# A nanobody on the helical face of NblA

The starting design was a 126-residue nanobody with its CDR2 and CDR3 loops laid across the helices of its target, the cyanobacterial phycobilisome degradation protein NblA.

Target sequence: MMKTQTLLPQFTIAELVFQVYHSGLLTPTHRQQLKTALLNDCLTEEDQTAINRLLHAVRRGWLKVVD

Starting design: DVQLVESGGGLVQAGGSLRVSCAASGRTISTFAMGWFRQAPGKEREFVAAIFWSSGSTYYADSVKGRFTISRDSAKNTVYLQMNSLKPEDTAVYYCAALSPYYGDPGGLARLAAYWGQGTQVTVSS

Folding the sequences together gives this model.
Amino acid sequence: MMKTQTLLPQFTIAELVFQVYHSGLLTPTHRQQLKTALLNDCLTEEDQTAINRLLHAVRRGWLKVVD
Amino acid sequence: DVQLVESGGGLVQAGGSLRVSCAASGRTISTFAMGWFRQAPGKEREFVAAIFWSSGSTYYADSVKGRFTISRDSAKNTVYLQMNSLKPEDTAVYYCAALSPYYGDPGGLARLAAYWGQGTQVTVSS
């Protein structure tokens, strides 16, 4: 099994998603971290599901995208 | 499954302090955020504080920042909420929750809870 690349700081996808839900804001830093994770071939199905739910929340207007 | 048992609630005067605990048992909680919510009569359950079990990162509602501290003891599978400078508006049933973004609905932080404790009453008198 190929190991996932270590994130800096050592965030899991779960913690990144939680940070976004807690703040209610999807920042440029969050979007870059998600882009990097999505380009990672070792994302688990659980990680992809969590990311998809977050994107769904954005489409529903539950989260605010900020610049 | 995970069982969560809160303890340490009680009656305290305004300005006082109280520490509540949540002991987790069952399967490993290392991948969850553990958190505290509270519910006053007639109100919805609201987020208070959370800690990621593995990283130790902490998160607080604005209403409790600087007054409440969440911490963990990995050896005891227990999380704590130290509540200082208590106010009458802090009166509520405090619930422990195990939170997972993998299983929850993002419509609110409480909807991330996979498991809830039974709650412990905290009453702050003036």
């Amino acid at each position: 099994m190929m190991k996932t690349q270590t994130l800096l700081p050592q965030f899991t996808i779960a913690e990144l998603v939680f940070q976004v839900y807690h703040s209610g804001l999807l920042t440029p830093t969050h979007r870059q971290q998600l882009k990097t994770a999505l380009l990672n071939d070792c994302l688990t199905e659980e990680d992809q599901t969590a990311i998809n739910r977050l994107l769904h929340a954005v489409r529903r207007g539950w989260l605010k995208v900020v610049d | 499954d995970v069982q969560l048992v809160e303890s340490g609630g009680g009656l305290v005067q305004a300005g006082g302090s109280l520490r509540v605990s949540c002991a987790a048992s069952g399967r490993t909680i290392s991948t969850f955020a553990m958190g505290w919510f509270r519910q006053a009569p007639g109100k919805e359950r609201e987020f208070v504080a959370a800690i990621f079990w593995s990283s130790g990162s902490t998160y607080y509602a604005d209403s409790v920042k600087g007054r409440f501290t969440i911490s963990r003891d990995s050896a005891k599978n227990t999380v704590y909420l130290q509540m200082n400078s208590l106010k009458p508006e802090d009166t509520a049933v405090y619930y422990c929750a195990a939170l997972s973004p993998y299983y929850g609905d993002p419509g609110g932080l409480a909807r991330l809870a996979a498991y809830w404790g039974q709650g412990t009453q905290v009453t702050v008198s003036s």

All structures and binding outcomes here were computed, and none was measured. Numbering is sequential along each chain.

The binder's F47, A50, F52, Y59, L99, L109 and L112 surrounded target F18. In CDR2, S55, S57 and Y59 hydrogen-bonded to target E15, while in CDR3, Y102 reached target D47 and R53. Each variant was built on and compared with the current lead, initially this design, and its mutations were discarded unless stated otherwise.

## The aromatic contacts and the CDR3 rim

Variant 1 combined F52R, Y59W and Y102H, and the modelled interaction got weaker. No reliable pose emerged. Both F52 and Y59 had touched target F18, so added charge or bulk may have suited that surface poorly.

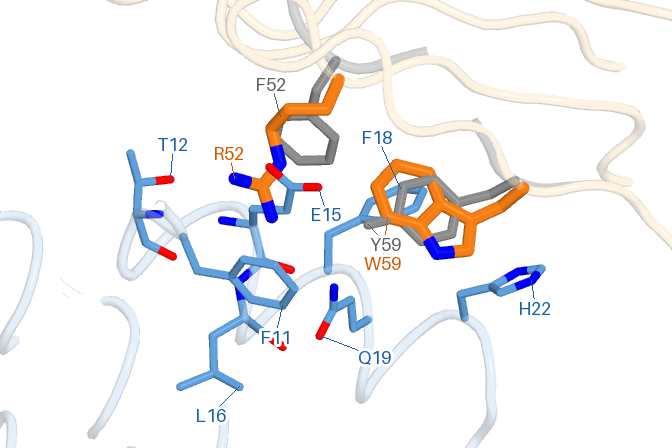
Y59W and F52R overlaid on the earlier pose near target E15, F18 and H22, with old side chains gray, new ones orange and target residues blue. In every panel, a dashed line is a polar contact in that particular model; the description keeps to bonds found in a majority of the models.

In variant 2, F32Y and P106A were expected to help, making it the current lead. Y32 gained a contact with target A14, while A106 kept target Y21 and W62 and exchanged A57 for L63. Either change could explain the gain.

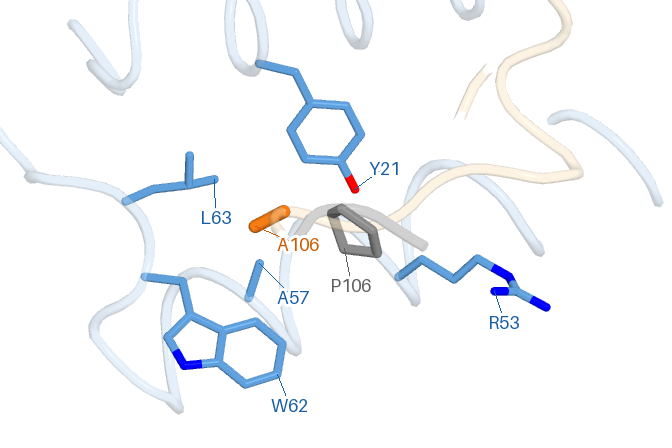
P106A beside target Y21, A57, W62 and L63.

F52W and G107P, in variant 3, weakened the modelled interaction. W52 added target A14 and P107 reached target W62, but A106 lost its hold on target Y21, W62 and L63, perhaps outweighing those additions.

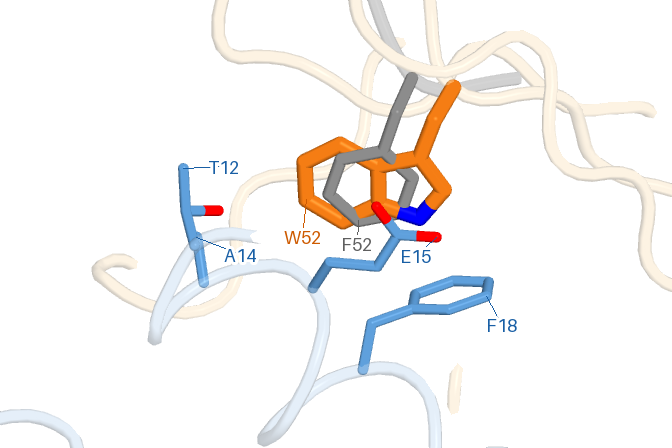
F52W beside target A14, E15 and F18.

With F52W, S100D and L112I, variant 4 gave a stronger modelled interaction and became the current lead. This time W52 also hydrogen-bonded to target E15, which an indole can do and a phenyl ring cannot. I112 kept leucine's partners, and D100 made no steady contact. Binder A33 met target F18 as F47 left it, and S55 and S57 lost their bonds to target E15.

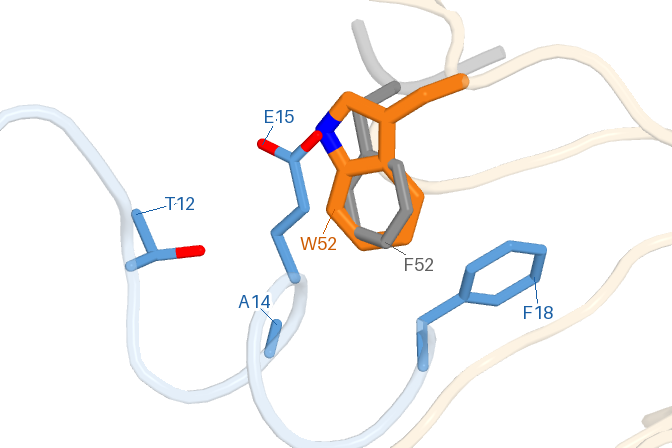
F52W with target T12, A14, E15 and F18.

## Around target F18, Y21 and H22

Variant 5 carried A106V, G108W and L109Q, which were expected to hurt badly. L109 had nestled against target F18, Y21 and H22, whereas polar glutamine held none of them. W108 met target Y21 and V106 moved to target R53, apparently without compensating.

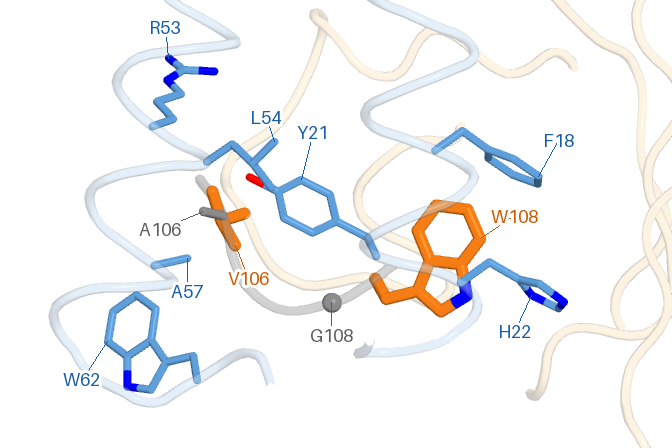
A106V and G108W near target Y21, R53 and W62.

S55N and Y59H made the modelled interaction much weaker in variant 6. N55 gained a hydrogen bond to target E15, but W52 and position 59 lost theirs. The shorter histidine kept only target F18, suggesting that tyrosine's reach to target Q19 and H22 mattered.

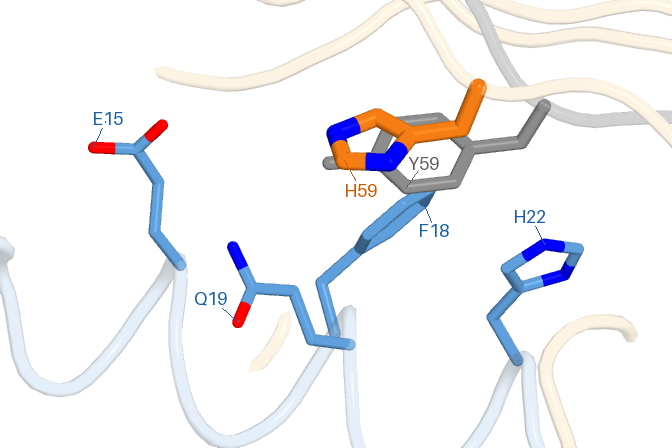
Y59H beside target E15, F18, Q19 and H22.

For variant 7, P101K and L109F, the modelled interaction was far weaker. The binder could not be placed with confidence. Lysine brought charge where proline had touched the nonpolar target A14 and V17, and phenylalanine may have crowded leucine's site.

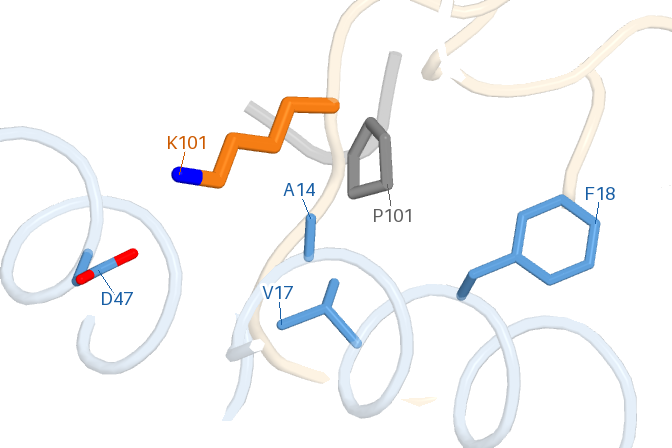
P101K overlaid on the earlier pose near target A14, V17 and D47.

W52M, A106G and L109H, in variant 8, were expected to hurt greatly. The pose was uncertain, but the mutations removed the indole bonded to target E15 and two aliphatic side chains beside target Y21, all plausible costs.

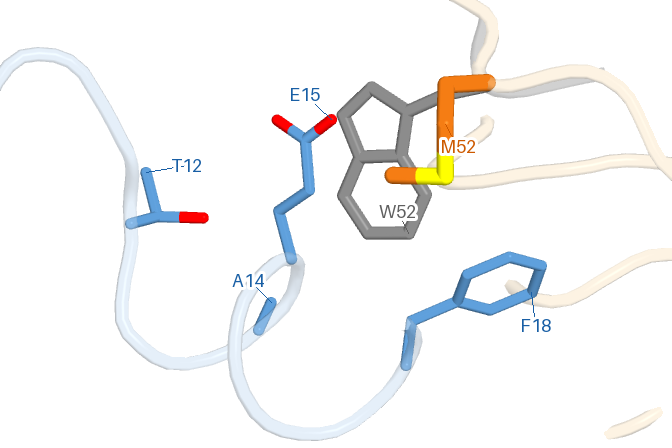
W52M overlaid on the earlier pose near target A14, E15 and F18.

## The flanks at target R53, E15 and A14

Variant 9 introduced G104N and G108S, and the modelled interaction weakened. N104 kept the backbone hydrogen bond to target R53, and position 108 still had no steady partner, so the contacts did not explain the result.

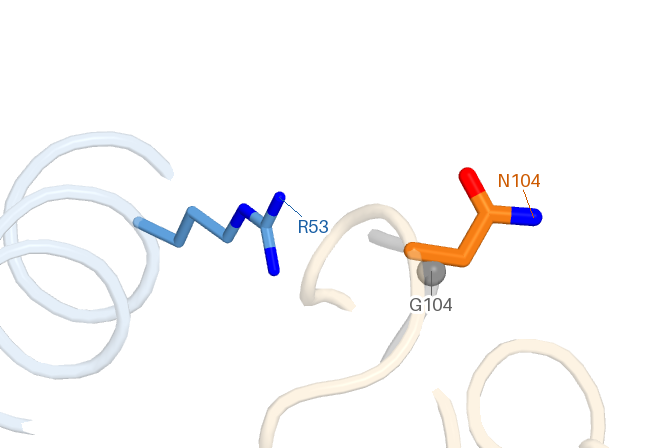
G104N beside target R53.

In variant 10, A33G and S57M left the modelled interaction much weaker. Glycine removed the methyl group that touched target F18, possibly leaving a gap. M57, like serine, only grazed target E15, although binder S55 regained its bond there.

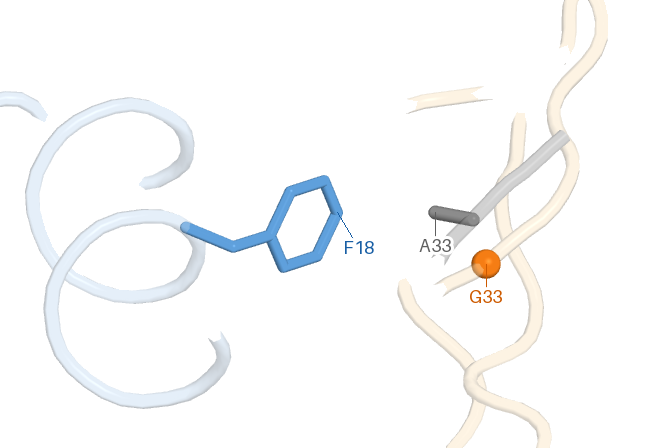
A33G beside target F18.

The pairing of S55A and Y102I in variant 11 was expected to hurt severely. No dependable pose resulted. Y102 had spanned target A14, E46, D47 and A50, and isoleucine offered neither its ring nor its hydrogen-bonding hydroxyl, probably a greater loss than the marginal S55.

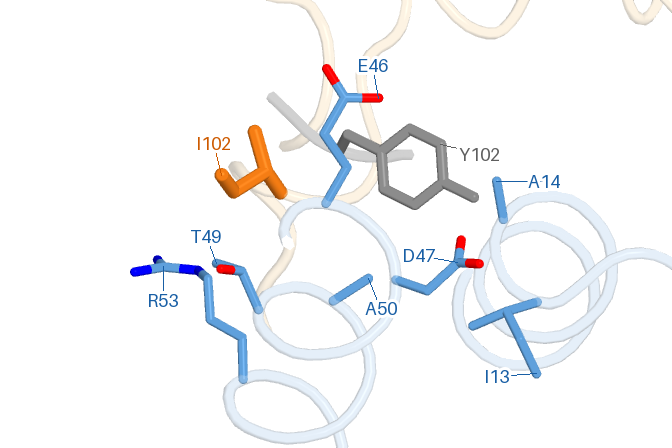
Y102I near target A14, E46, D47 and A50.

Variant 12, with Y32T and S55L, had a weaker modelled interaction. The short threonine lost target A14, and leucine merely brushed target Q10 and E15. Binder F47 and S57 took over contacts with target F18 and E15 from A33 and W52, seemingly a poor exchange.

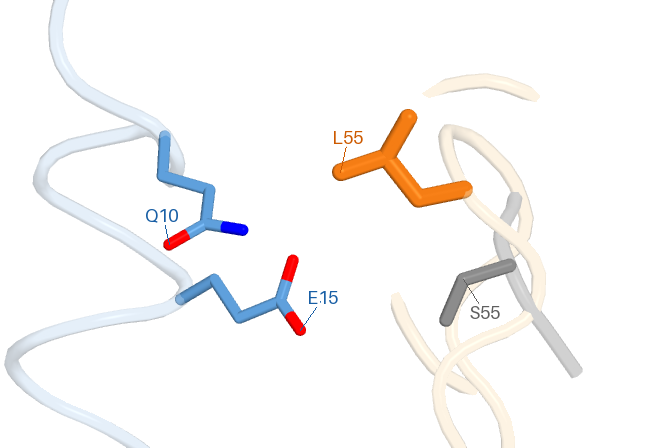
S55L beside target Q10 and E15.

Y32F, W52M and P101R sharply weakened the modelled interaction in variant 13. R101 formed a salt bridge with target D47 but abandoned target A14 and V17, and M52 lacked the bond to target E15. The pose shifted and Y59 lost target H22, suggesting that the charge pair came at the expense of fit.

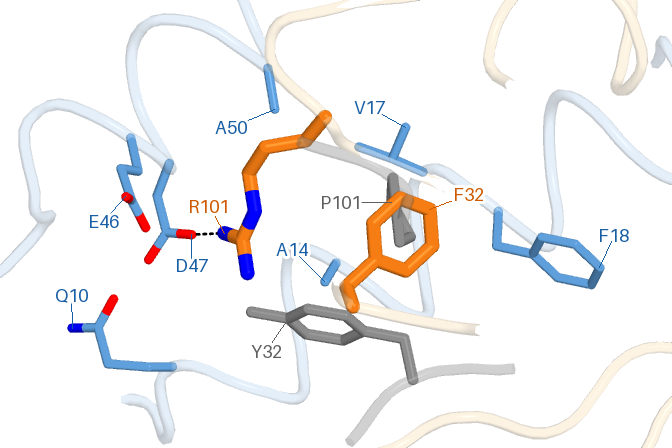
P101R and Y32F near target A14, V17, F18 and D47.

## The side chains bracketing target F18

Variant 14 joined W52F to L109H and was expected to hurt considerably. Its placement was unresolved. Earlier designs had docked with F52, so suspicion fell more on the polar histidine replacing leucine beside target F18 and Y21.

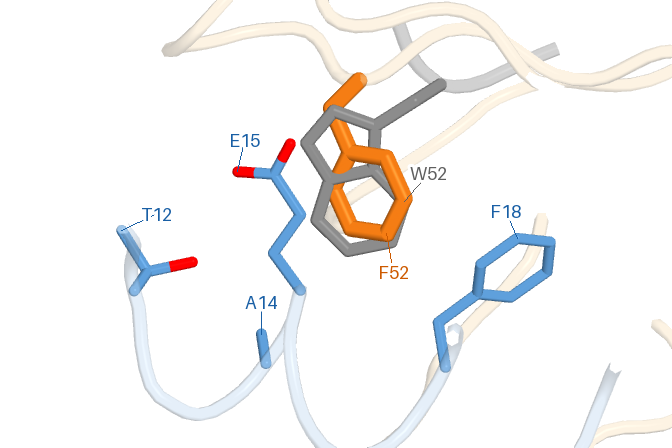
W52F overlaid on the earlier pose near target A14, E15 and F18.

With Y32K, Y59F and G104D, the modelled interaction of variant 15 became far weaker. No pose was trustworthy enough to show why. Phenylalanine lacked the hydroxyl that Y59 offered target E15, and the two new charges may also have interfered.

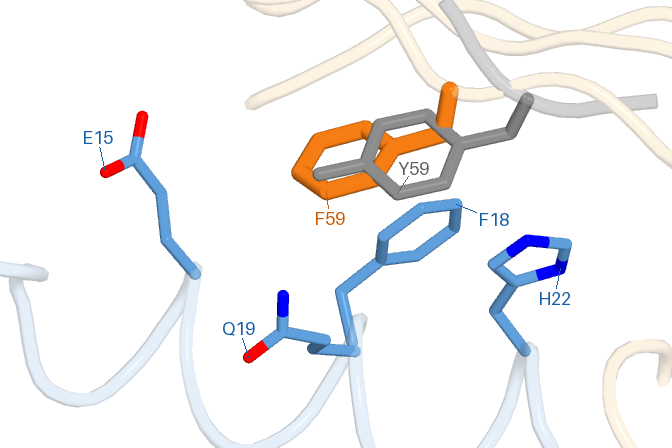
Y59F overlaid on the earlier pose near target E15, F18 and Q19.

Y59E, L99I and L109I, in variant 16, were expected to hurt heavily. The model settled on no clear arrangement. Glutamate may have repelled target E15, and the isoleucines, branched nearer the backbone, may have fitted target F18 less well.

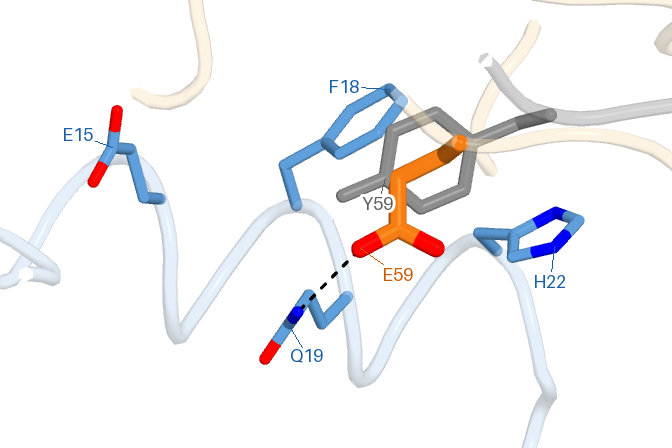
Y59E overlaid on the earlier pose near target E15, F18 and H22.

Variant 17 brought Y59P and Y103L, and a much weaker modelled interaction. Its contacts could not be assigned. Y103 had only skimmed target R53, so the likelier cause was proline, which removed Y59's ring and could have distorted its strand.

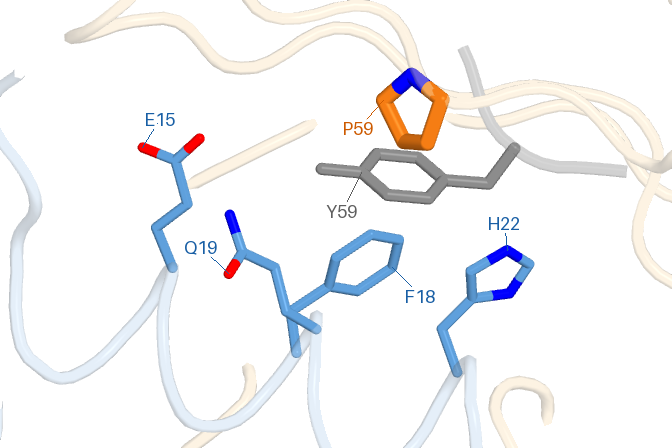
Y59P overlaid on the earlier pose near target F18, Q19 and H22.

## CDR3 along target Y21 and W62

In variant 18, S57T and G107P strengthened the modelled interaction, and it became the current lead. P107 lay against target Y21, A57 and W62, a nonpolar patch suited to its ring, while T57 remained marginal. The backbone of binder Y60 gained a bond to target H22, though A106 lost target Y21 and Y102 its backbone bond to target R53. In variant 3, P107 had reached only target W62, so its value probably depended on the surrounding sequence.

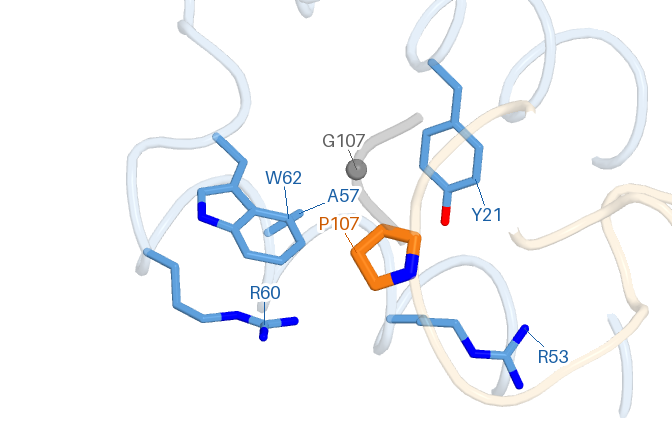
G107P beside target Y21, A57 and W62.

G104K and L109A, in variant 19, were expected to hurt substantially. K104 lost the backbone bond to target R53, and the small A109 kept target H22 but fell short of target F18 and Y21. Binder Y60 also lost its hydrogen bond.

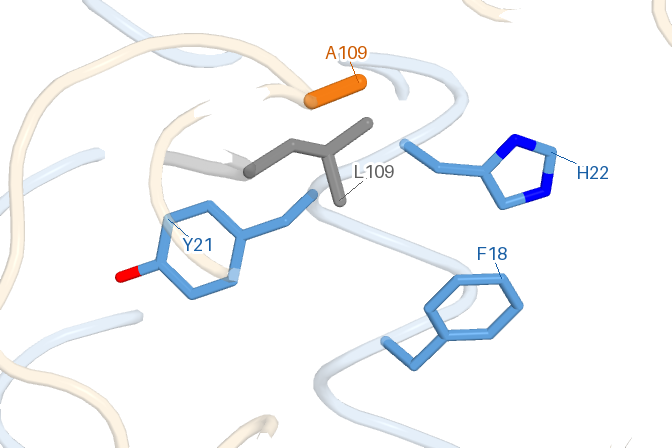
L109A beside target F18, Y21 and H22.

## The whole interface

Variant 18 was the best design, carrying F32Y, F52W, S57T, S100D, P106A, G107P and L112I. Its modelled interaction was far stronger than the starting design's, and its interface was predicted with moderate confidence.

Final design: DVQLVESGGGLVQAGGSLRVSCAASGRTISTYAMGWFRQAPGKEREFVAAIWWSSGTTYYADSVKGRFTISRDSAKNTVYLQMNSLKPEDTAVYYCAALDPYYGDAPGLARIAAYWGQGTQVTVSS

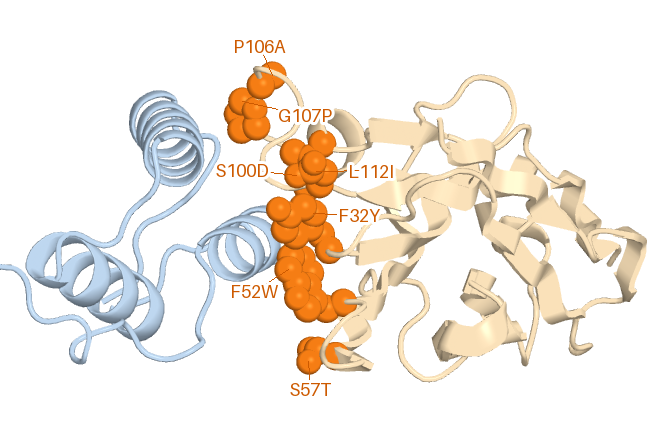
The final complex, with the target pale blue, the binder pale orange and side chains changed from the start as orange spheres.

Because mutations always came in groups, preferences at single positions remain inferences. The predictions favored a nonpolar enclosure for target F18 and Y21, including binder A33, L99, L109 and I112. Around it, they favored aromatics that also hydrogen-bond: W52 and Y59 toward target E15, and Y102 toward target D47. Y32 and a compact P101 covered target A14, while P107, following a small A106, fitted against target Y21 and W62.

The predictions disfavored every variant that replaced binder Y59, Y102, G104 or L109, even conservatively, and both that put a long, positive side chain at position 101. Overall, they favored preserving the close fit around target F18 over trading it for a new salt bridge or hydrogen bond.